Client: The target is dihydroneopterin aldolase from Gemmatimonadota: MGDSLAVSLRGLRFHALVGILPHEREIAQPLEVDITVWRDDASRAAPLLDYRALHDVVSARVRGAEIRYLEDFAHDVCDGALALDGVARARIAVRKPHVPLGAPLDHAEVVLERERAS

The starting minibinder has 93 residues: GKSLYDLSSEEIIQYLKDNIDDIEKLPKIDFSYLLGYPIKEYIYGKGDSESAKELIKLRKKMSPKNAKKAKKLISKILILTNMDSELEFLLNQ

The predicted pose of the binder on its target:
Amino acid sequence: MGDSLAVSLRGLRFHALVGILPHEREIAQPLEVDITVWRDDASRAAPLLDYRALHDVVSARVRGAEIRYLEDFAHDVCDGALALDGVARARIAVRKPHVPLGAPLDHAEVVLERERAS
Amino acid sequence: GKSLYDLSSEEIIQYLKDNIDDIEKLPKIDFSYLLGYPIKEYIYGKGDSESAKELIKLRKKMSPKNAKKAKKLISKILILTNMDSELEFLLNQ
Repeated sequence: MGDSLAVSLRGLRFHALVGILPHEREIAQPLEVDITVWRDDASRAAPLLDYRALHDVVSARVRGAEIRYLEDFAHDVCDGALALDGVARARIAVRKPHVPLGAPLDHAEVVLERERAS
Repeated sequence: GKSLYDLSSEEIIQYLKDNIDDIEKLPKIDFSYLLGYPIKEYIYGKGDSESAKELIKLRKKMSPKNAKKAKKLISKILILTNMDSELEFLLNQ
């Protein structure tokens, strides 16, 4: 197949306990997520991907286990995305605007892109 | 309904003003969020200083127990984030 078909939800907004600092374990903070998946079959005959399934992958992880490092979050969300039927590749971007680096910045961002194994 | 986590800093200030006598009924996580978010938004360059200042001043209208908790929480933020000296001054009034 020559076509490449991606489906994205961008700017998903959550509040969660993120990070390892004492106030980060007490005060929920903004977390923004983009999730993109590529279909293994881009043809018009392929089953449609339900946007709610993408949202649920992200929201389930946000409500799940503790988020200490954005990298672990990105890995877990990519795993969930790749477990969806018809998904060949996933890209997750997660943004943390409250970054304790001593100077203002827009956010820290972790991006993980992964293809399904084999 | 609208979640407390969907409120802007300005809306959080108004919520606290309208519910000052009932905030201790909230779960600890919600209480901590409402008292922390406007400060963190300002300190991290996402929000306005007026909401942060108003929050600090508003704590004095809370019960003595809640005012003490608010001061401790806000101090944790200011210490770890290379704090704004004006907010620190207001907090110690």

Where do they meet?

Consultant: Mainly along binder helices 2 and 4. Helix 2 runs across target His15, Ala28 and Pro30 to His98 and Val99, and the loop after it reaches target Pro97, Leu105 and Asp106. Helix 4 faces target His23, Glu26 and Ile27. All structures and binding effects here are computed rather than measured, and may be mistaken. Each trial mutates the template, meaning the best binder so far.

Client: True or false: relative to the starting template, p.Tyr37Val would favor binding.

Consultant: False; it is predicted to disfavor binding. Binder Tyr37, on helix 2, rests against target Pro30 and His98. The variant cannot be placed reliably, so its contacts are unknown, but valine is probably too short to span those two rings.

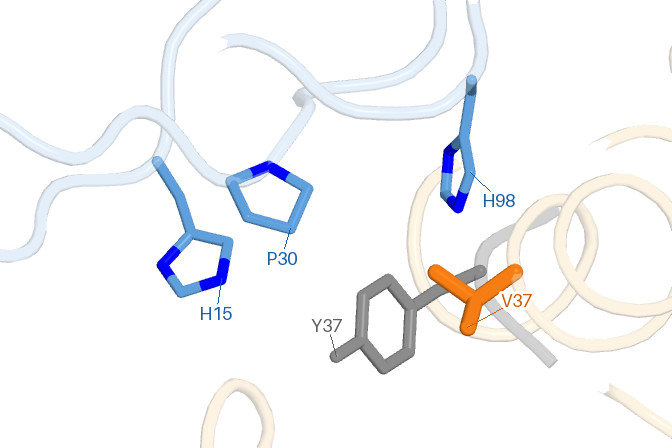
Binder p.Tyr37Val near target His15, Pro30 and His98, with the old side chain gray, the new one orange and target residues blue. Here and below, any dashes link polar atoms that lie close in one sampled model; the discussion ignores those that don't recur across predictions.

Client: Is the p.Lys46Leu variant expected to bind less well than the template?

Consultant: Yes, weaker binding is predicted. From its loop, binder Lys46 lies against target Pro97 and hydrogen-bonds to the backbone of Leu105 and Asp106. No dependable arrangement emerges for the variant, but a leucine side chain cannot donate those bonds, which plausibly accounts for the loss.

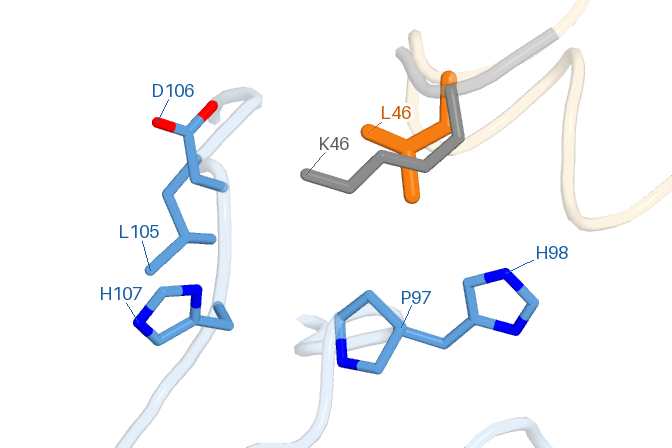
Binder p.Lys46Leu near target Pro97, Leu105 and Asp106.

Client: Is p.Ser32Asn an upgrade over the template?

Consultant: Yes, it's a predicted upgrade. On helix 2, binder Ser32 only grazes target Glu26 and Ile27, whereas asparagine hydrogen-bonds to the Glu26 backbone. The longer amide side chain seems to cross a gap that serine cannot. This variant becomes the template.

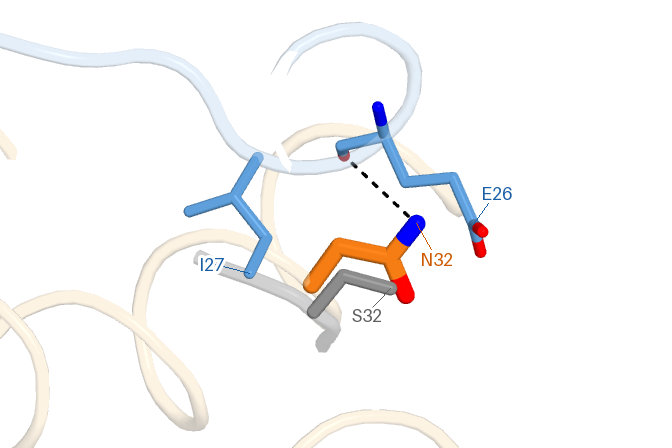
Binder p.Ser32Asn beside target Glu26 and Ile27.

Client: True or false: p.Tyr33His would improve on the template's predicted binding.

Consultant: False; predicted binding falls. Binder Tyr33, on helix 2, hydrogen-bonds to target His15 and sits against both His15 and Ala28. Histidine makes only glancing contact with those two and Ile27, suggesting that its smaller, more polar ring underfills the space.

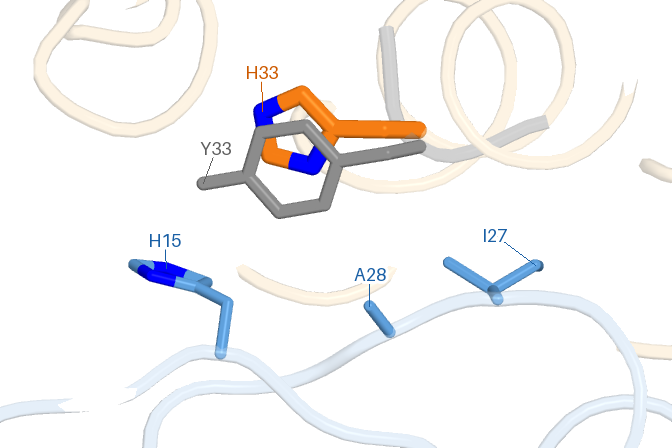
Binder p.Tyr33His with target His15, Ile27 and Ala28.

Client: Would p.Tyr37Val + p.Lys46Met be expected to bind less well than the template?

Consultant: Yes, much weaker binding is expected. The binder gives up both the ring that meets target Pro30 and His98 and the amine that bonds to the backbone of target Leu105 and Asp106. The variant's placement is uncertain. Both losses may contribute, though this trial cannot apportion them.

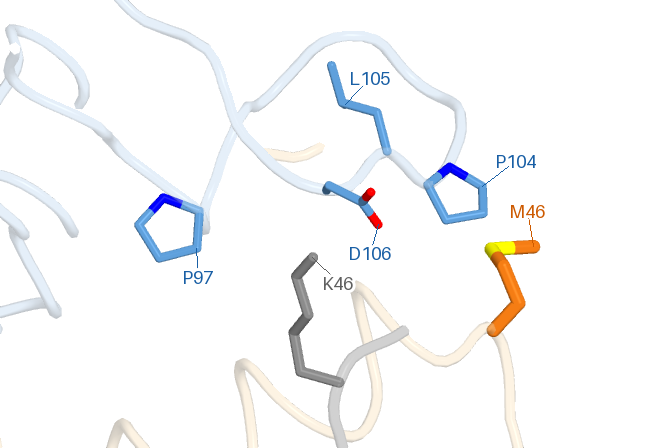
Binder p.Lys46Met, overlaid on the earlier design's pose, near target Pro97, Leu105 and Asp106.

Client: Is p.Tyr33Asn an upgrade for binding?

Consultant: No, it's a large predicted downgrade, with no trustworthy model of the complex. Asparagine can form hydrogen bonds, but it probably lacks the reach and broad face that tyrosine offers target His15 and Ala28.

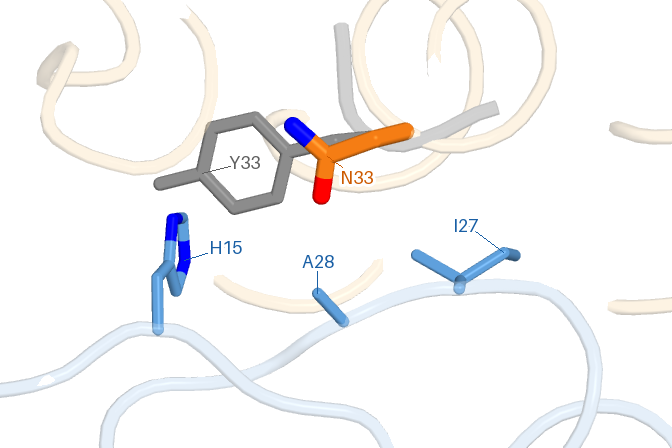
Binder p.Tyr33Asn with target His15, Ile27 and Ala28.

Client: True or false: relative to the template, p.Glu41Asp would favor binding.

Consultant: False; it is computed to disfavor binding. Either acid at this helix 2 position hydrogen-bonds to target His98. With aspartate, however, binder Lys46 loses its contacts with target Pro97, Leu105 and Asp106. Perhaps keeping the bond with a side chain one carbon shorter shifts the binder at the loop's expense.

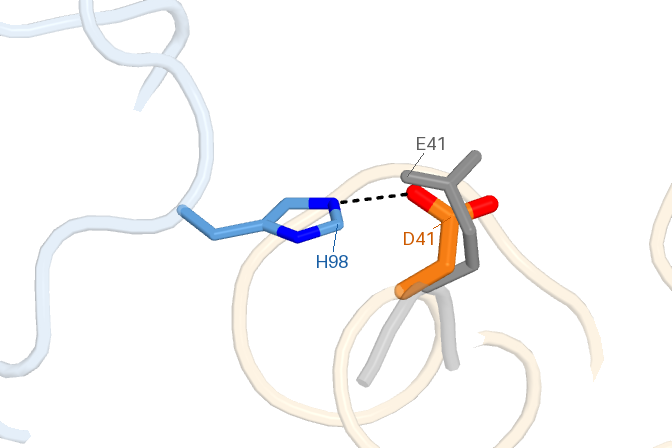
Binder p.Glu41Asp beside target His98.

Client: Is weaker binding expected from p.Lys40Arg + p.Tyr44Arg?

Consultant: Yes, far weaker binding is predicted. In the template's helix 2, Lys40 leans on target Ile27 and His98, while Tyr44 covers target His98, Val99 and Pro100. Two bulky, charged guanidinium groups may suit this largely nonpolar patch poorly. The variant has no reliable placement, and neither mutation can be singled out.

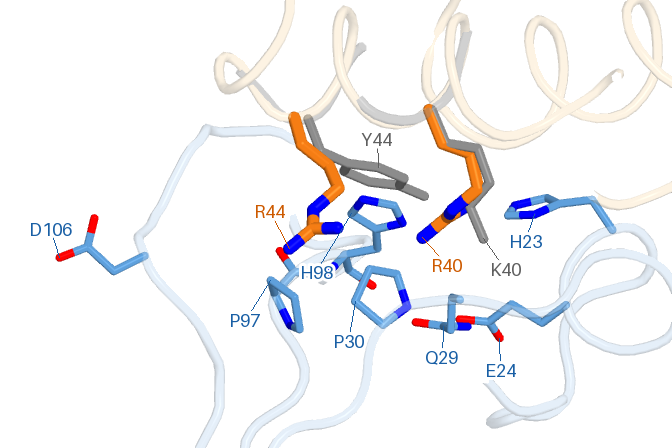
Binder p.Lys40Arg + p.Tyr44Arg, overlaid on the earlier design's pose, near target residues including His23, Glu24 and His98.

Client: Is p.Tyr33Phe + p.Ile77Trp an upgrade over the template?

Consultant: No, it's predicted to be a steep downgrade. Binder Phe33 stays against target His15 and Ala28 but loses the hydrogen bond. On helix 4, Trp77 meets target His23 and Ile27 as isoleucine does, yet nearby binder Leu73 parts from target Glu26 and Ile27. The bulky indole might prop that helix away, though the paired mutations leave the cause open.

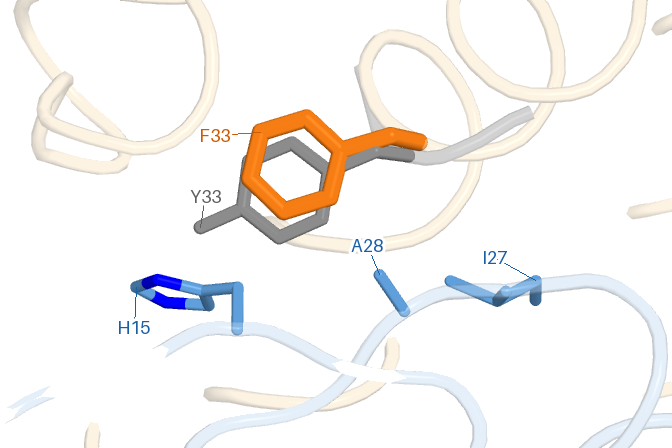
Binder p.Tyr33Phe with target His15, Ile27 and Ala28.

Client: True or false: p.Tyr33Val would strengthen modelled binding.

Consultant: False; it is predicted to weaken binding greatly, and the variant's contacts cannot be read with confidence. Valine is hydrophobic, but short and branched near the backbone. It probably cannot replace a ring against target His15 and Ala28, and it is a modest helix former.

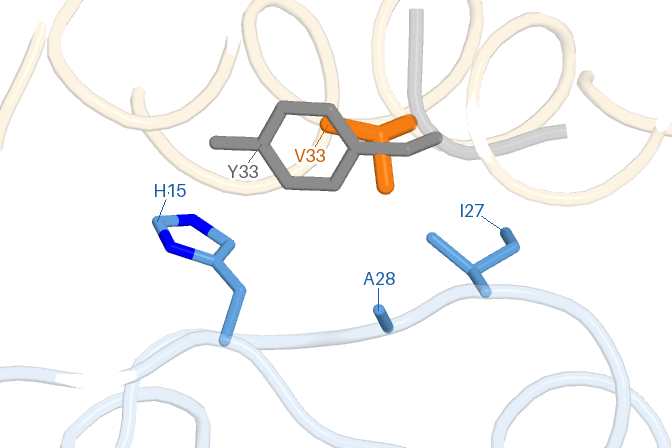
Binder p.Tyr33Val with target His15, Ile27 and Ala28.

Client: Would p.Asn32Ser + p.Glu41Pro be predicted to bind less well than the template?

Consultant: Yes, much weaker binding is expected. The mutations remove the side chains that bond to the target's Glu26 backbone and His98. Proline also lacks a backbone amide hydrogen and may distort helix 2. That remains an inference, since the mutations come together and the bound arrangement is unresolved.

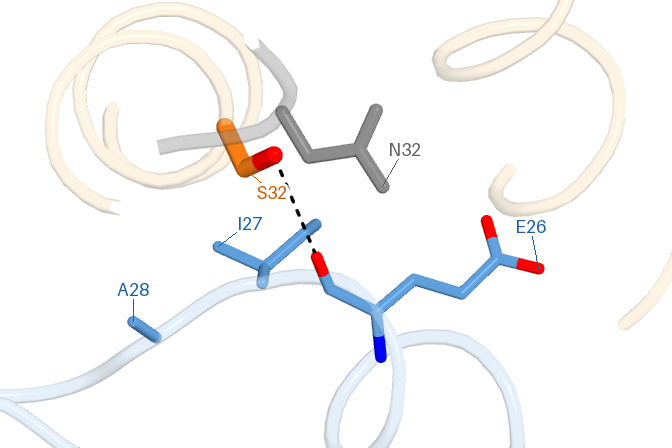
Binder p.Asn32Ser near target Glu26, Ile27 and Ala28.

Client: Is p.Ile77Asn an upgrade?

Consultant: No, it's a large computed downgrade. Binder Ile77 gives helix 4 a nonpolar surface against target His23 and Ile27. Where the variant sits is unclear, but an amide there would probably shed water without finding good partners in return.

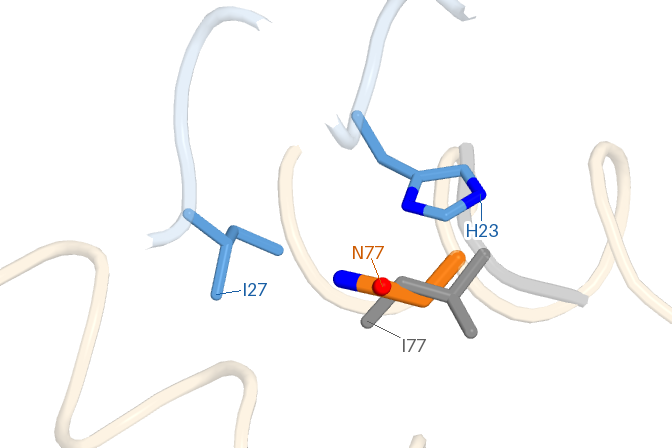
Binder p.Ile77Asn, overlaid on the earlier design's pose, near target His23 and Ile27.

Client: True or false: relative to the template, p.Tyr33Phe + p.Lys40Thr would favor binding.

Consultant: True, according to the prediction. Binder Phe33 keeps a ring against target His15 and Ala28, without the hydrogen bond. Thr40 only brushes target His23, Ile27 and His98, whereas lysine rests on the latter two. Meanwhile, binder Glu41 settles against target His98, and binder Tyr44 gains a hydrogen bond to target His23. A smaller residue 40 may let its neighbors close in, but neither mutation is tried alone. Both enter the template.

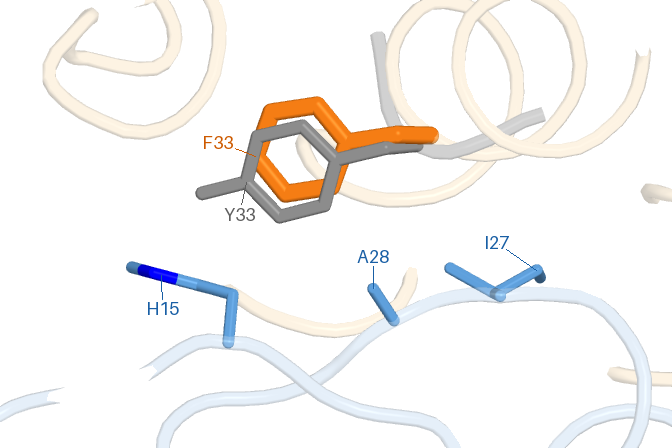
Binder p.Tyr33Phe beside target His15, Ile27 and Ala28.

Client: Is the p.Leu80Asp variant expected to bind less well than this template?

Consultant: No; better binding is predicted. In the template, Leu80 on helix 4 touches target Pro22. Aspartate nestles against target Leu21, Pro22 and His23, and hydrogen-bonds to both the backbone and side chain of His23. Backbone amides near the start of a helix often lack partners, so a carboxylate likely suits this end of the target's helix. The mutation is carried forward.

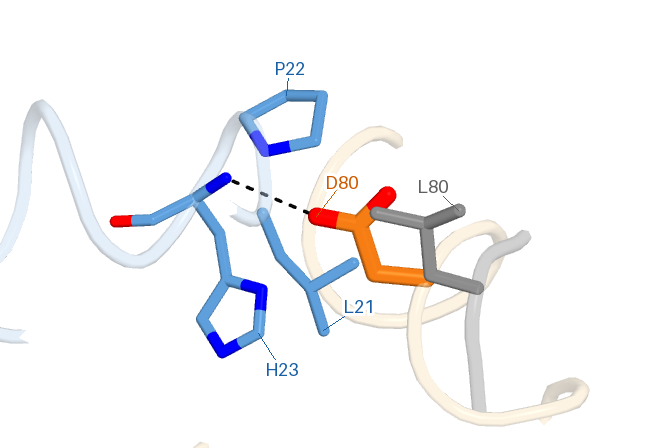
Binder p.Leu80Asp beside target Leu21, Pro22 and His23.

Client: Is p.Lys46Met an upgrade over the template?

Consultant: No, it's a predicted downgrade. Methionine preserves the contact with target Pro97 but drops the bonds to the Leu105 and Asp106 backbone. Binder Glu41 also loses its packing against target His98. Together with the leucine result, this suggests that lysine's amine matters beyond its hydrocarbon stem.

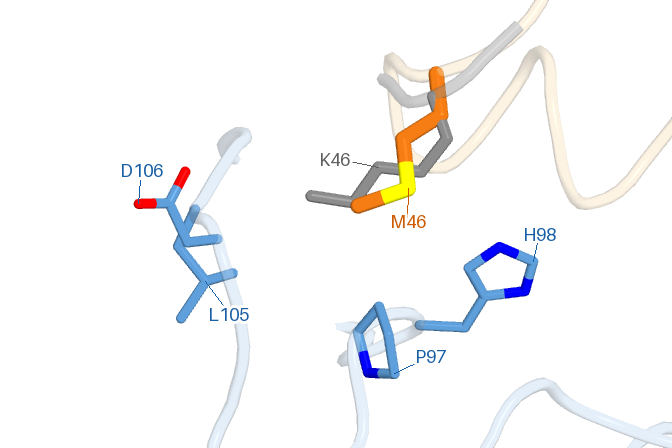
Binder p.Lys46Met near target Pro97, His98, Leu105 and Asp106.

Client: True or false: p.Tyr44Ser would favor binding.

Consultant: False; modelled binding weakens. Binder Tyr44 bonds to target His23 and covers His98, Val99 and Pro100. Serine still touches His98 and bonds to the Val99 backbone, but loses the rest. The hydrogen bond to target His98 passes from binder Glu41 to Thr40, while binder Lys46 and Thr81 pick up contacts with target Asp106 and Pro100, respectively. These additions apparently do not repay the loss of the ring.

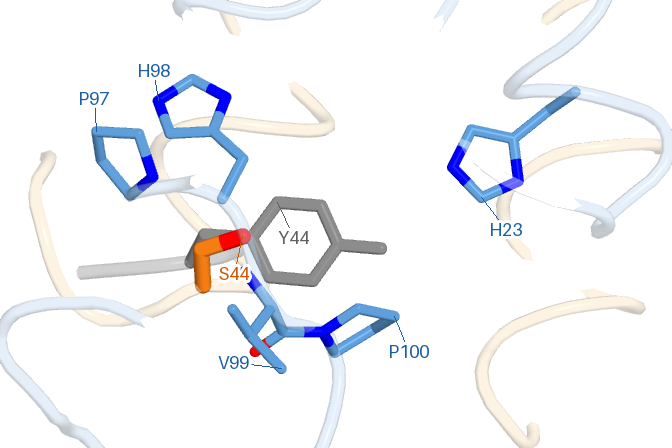
Binder p.Tyr44Ser near target His23, His98, Val99 and Pro100.

Client: Would p.Phe33Met + p.Glu41Ile be expected to bind less well than the template?

Consultant: Yes, far weaker binding is predicted. Binder Met33 gives up phenylalanine's contacts with target His15 and Ala28 and merely skims Ile27. Binder Ile41 still lies against target His98 but cannot hydrogen-bond to it as glutamate does. Either loss could matter, and their shares are unknown.

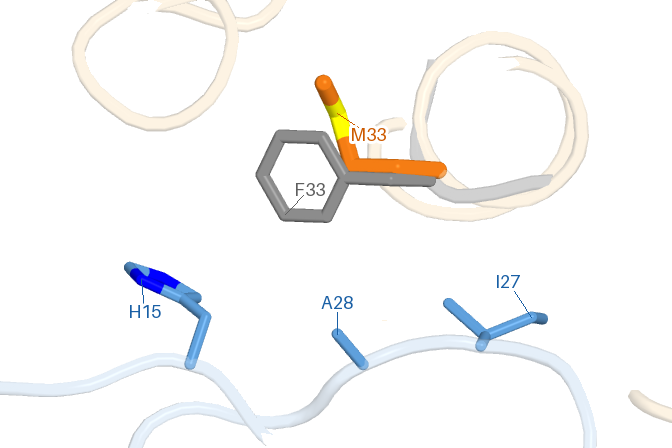
Binder p.Phe33Met with target His15, Ile27 and Ala28.

Client: Which design comes out best overall?

Consultant: The one carrying p.Ser32Asn + p.Tyr33Phe + p.Lys40Thr + p.Leu80Asp, which is predicted to bind far better than the start, with a confidently modelled interface. Its sequence is: GKSLYDLSSEEIIQYLKDNIDDIEKLPKIDFNFLLGYPITEYIYGKGDSESAKELIKLRKKMSPKNAKKAKKLISKILIDTNMDSELEFLLNQ

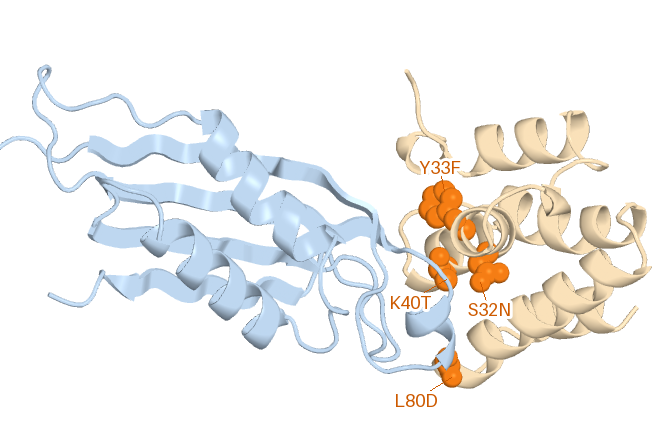
The whole final complex, with the target pale blue, the binder pale orange and side chains that differ from the start as orange spheres.

Client: What does this target want from a binder?

Consultant: The predictions favor three aromatic side chains along binder helix 2. Position 33 takes phenylalanine or tyrosine against target His15 and Ala28. Tyr37 meets target Pro30 and His98, and in the final design also bonds to His15. Tyr44 covers target His98 through Pro100 and bonds to His23.

Around these, they favor polar groups with enough reach: binder Asn32 for the target's Glu26 backbone, Glu41 for target His98, Lys46 for the target's Leu105 and Asp106 backbone, and Asp80 for target His23. On helix 4, they favor a medium-sized nonpolar residue, Ile77, against target His23 and Ile27. Binder Thr40 has support only alongside Phe33. The salt bridge from binder Lys76 to target Glu26 is present at both start and finish, but no trial probes it.

The predictions argue against shrinking the rings, removing the amine at binder position 46, shortening the acid at 41 or putting an amide at 77. Proline at 41, arginines at 40 and 44, and tryptophan at 77 also look unfavorable, though that evidence comes only from paired mutations.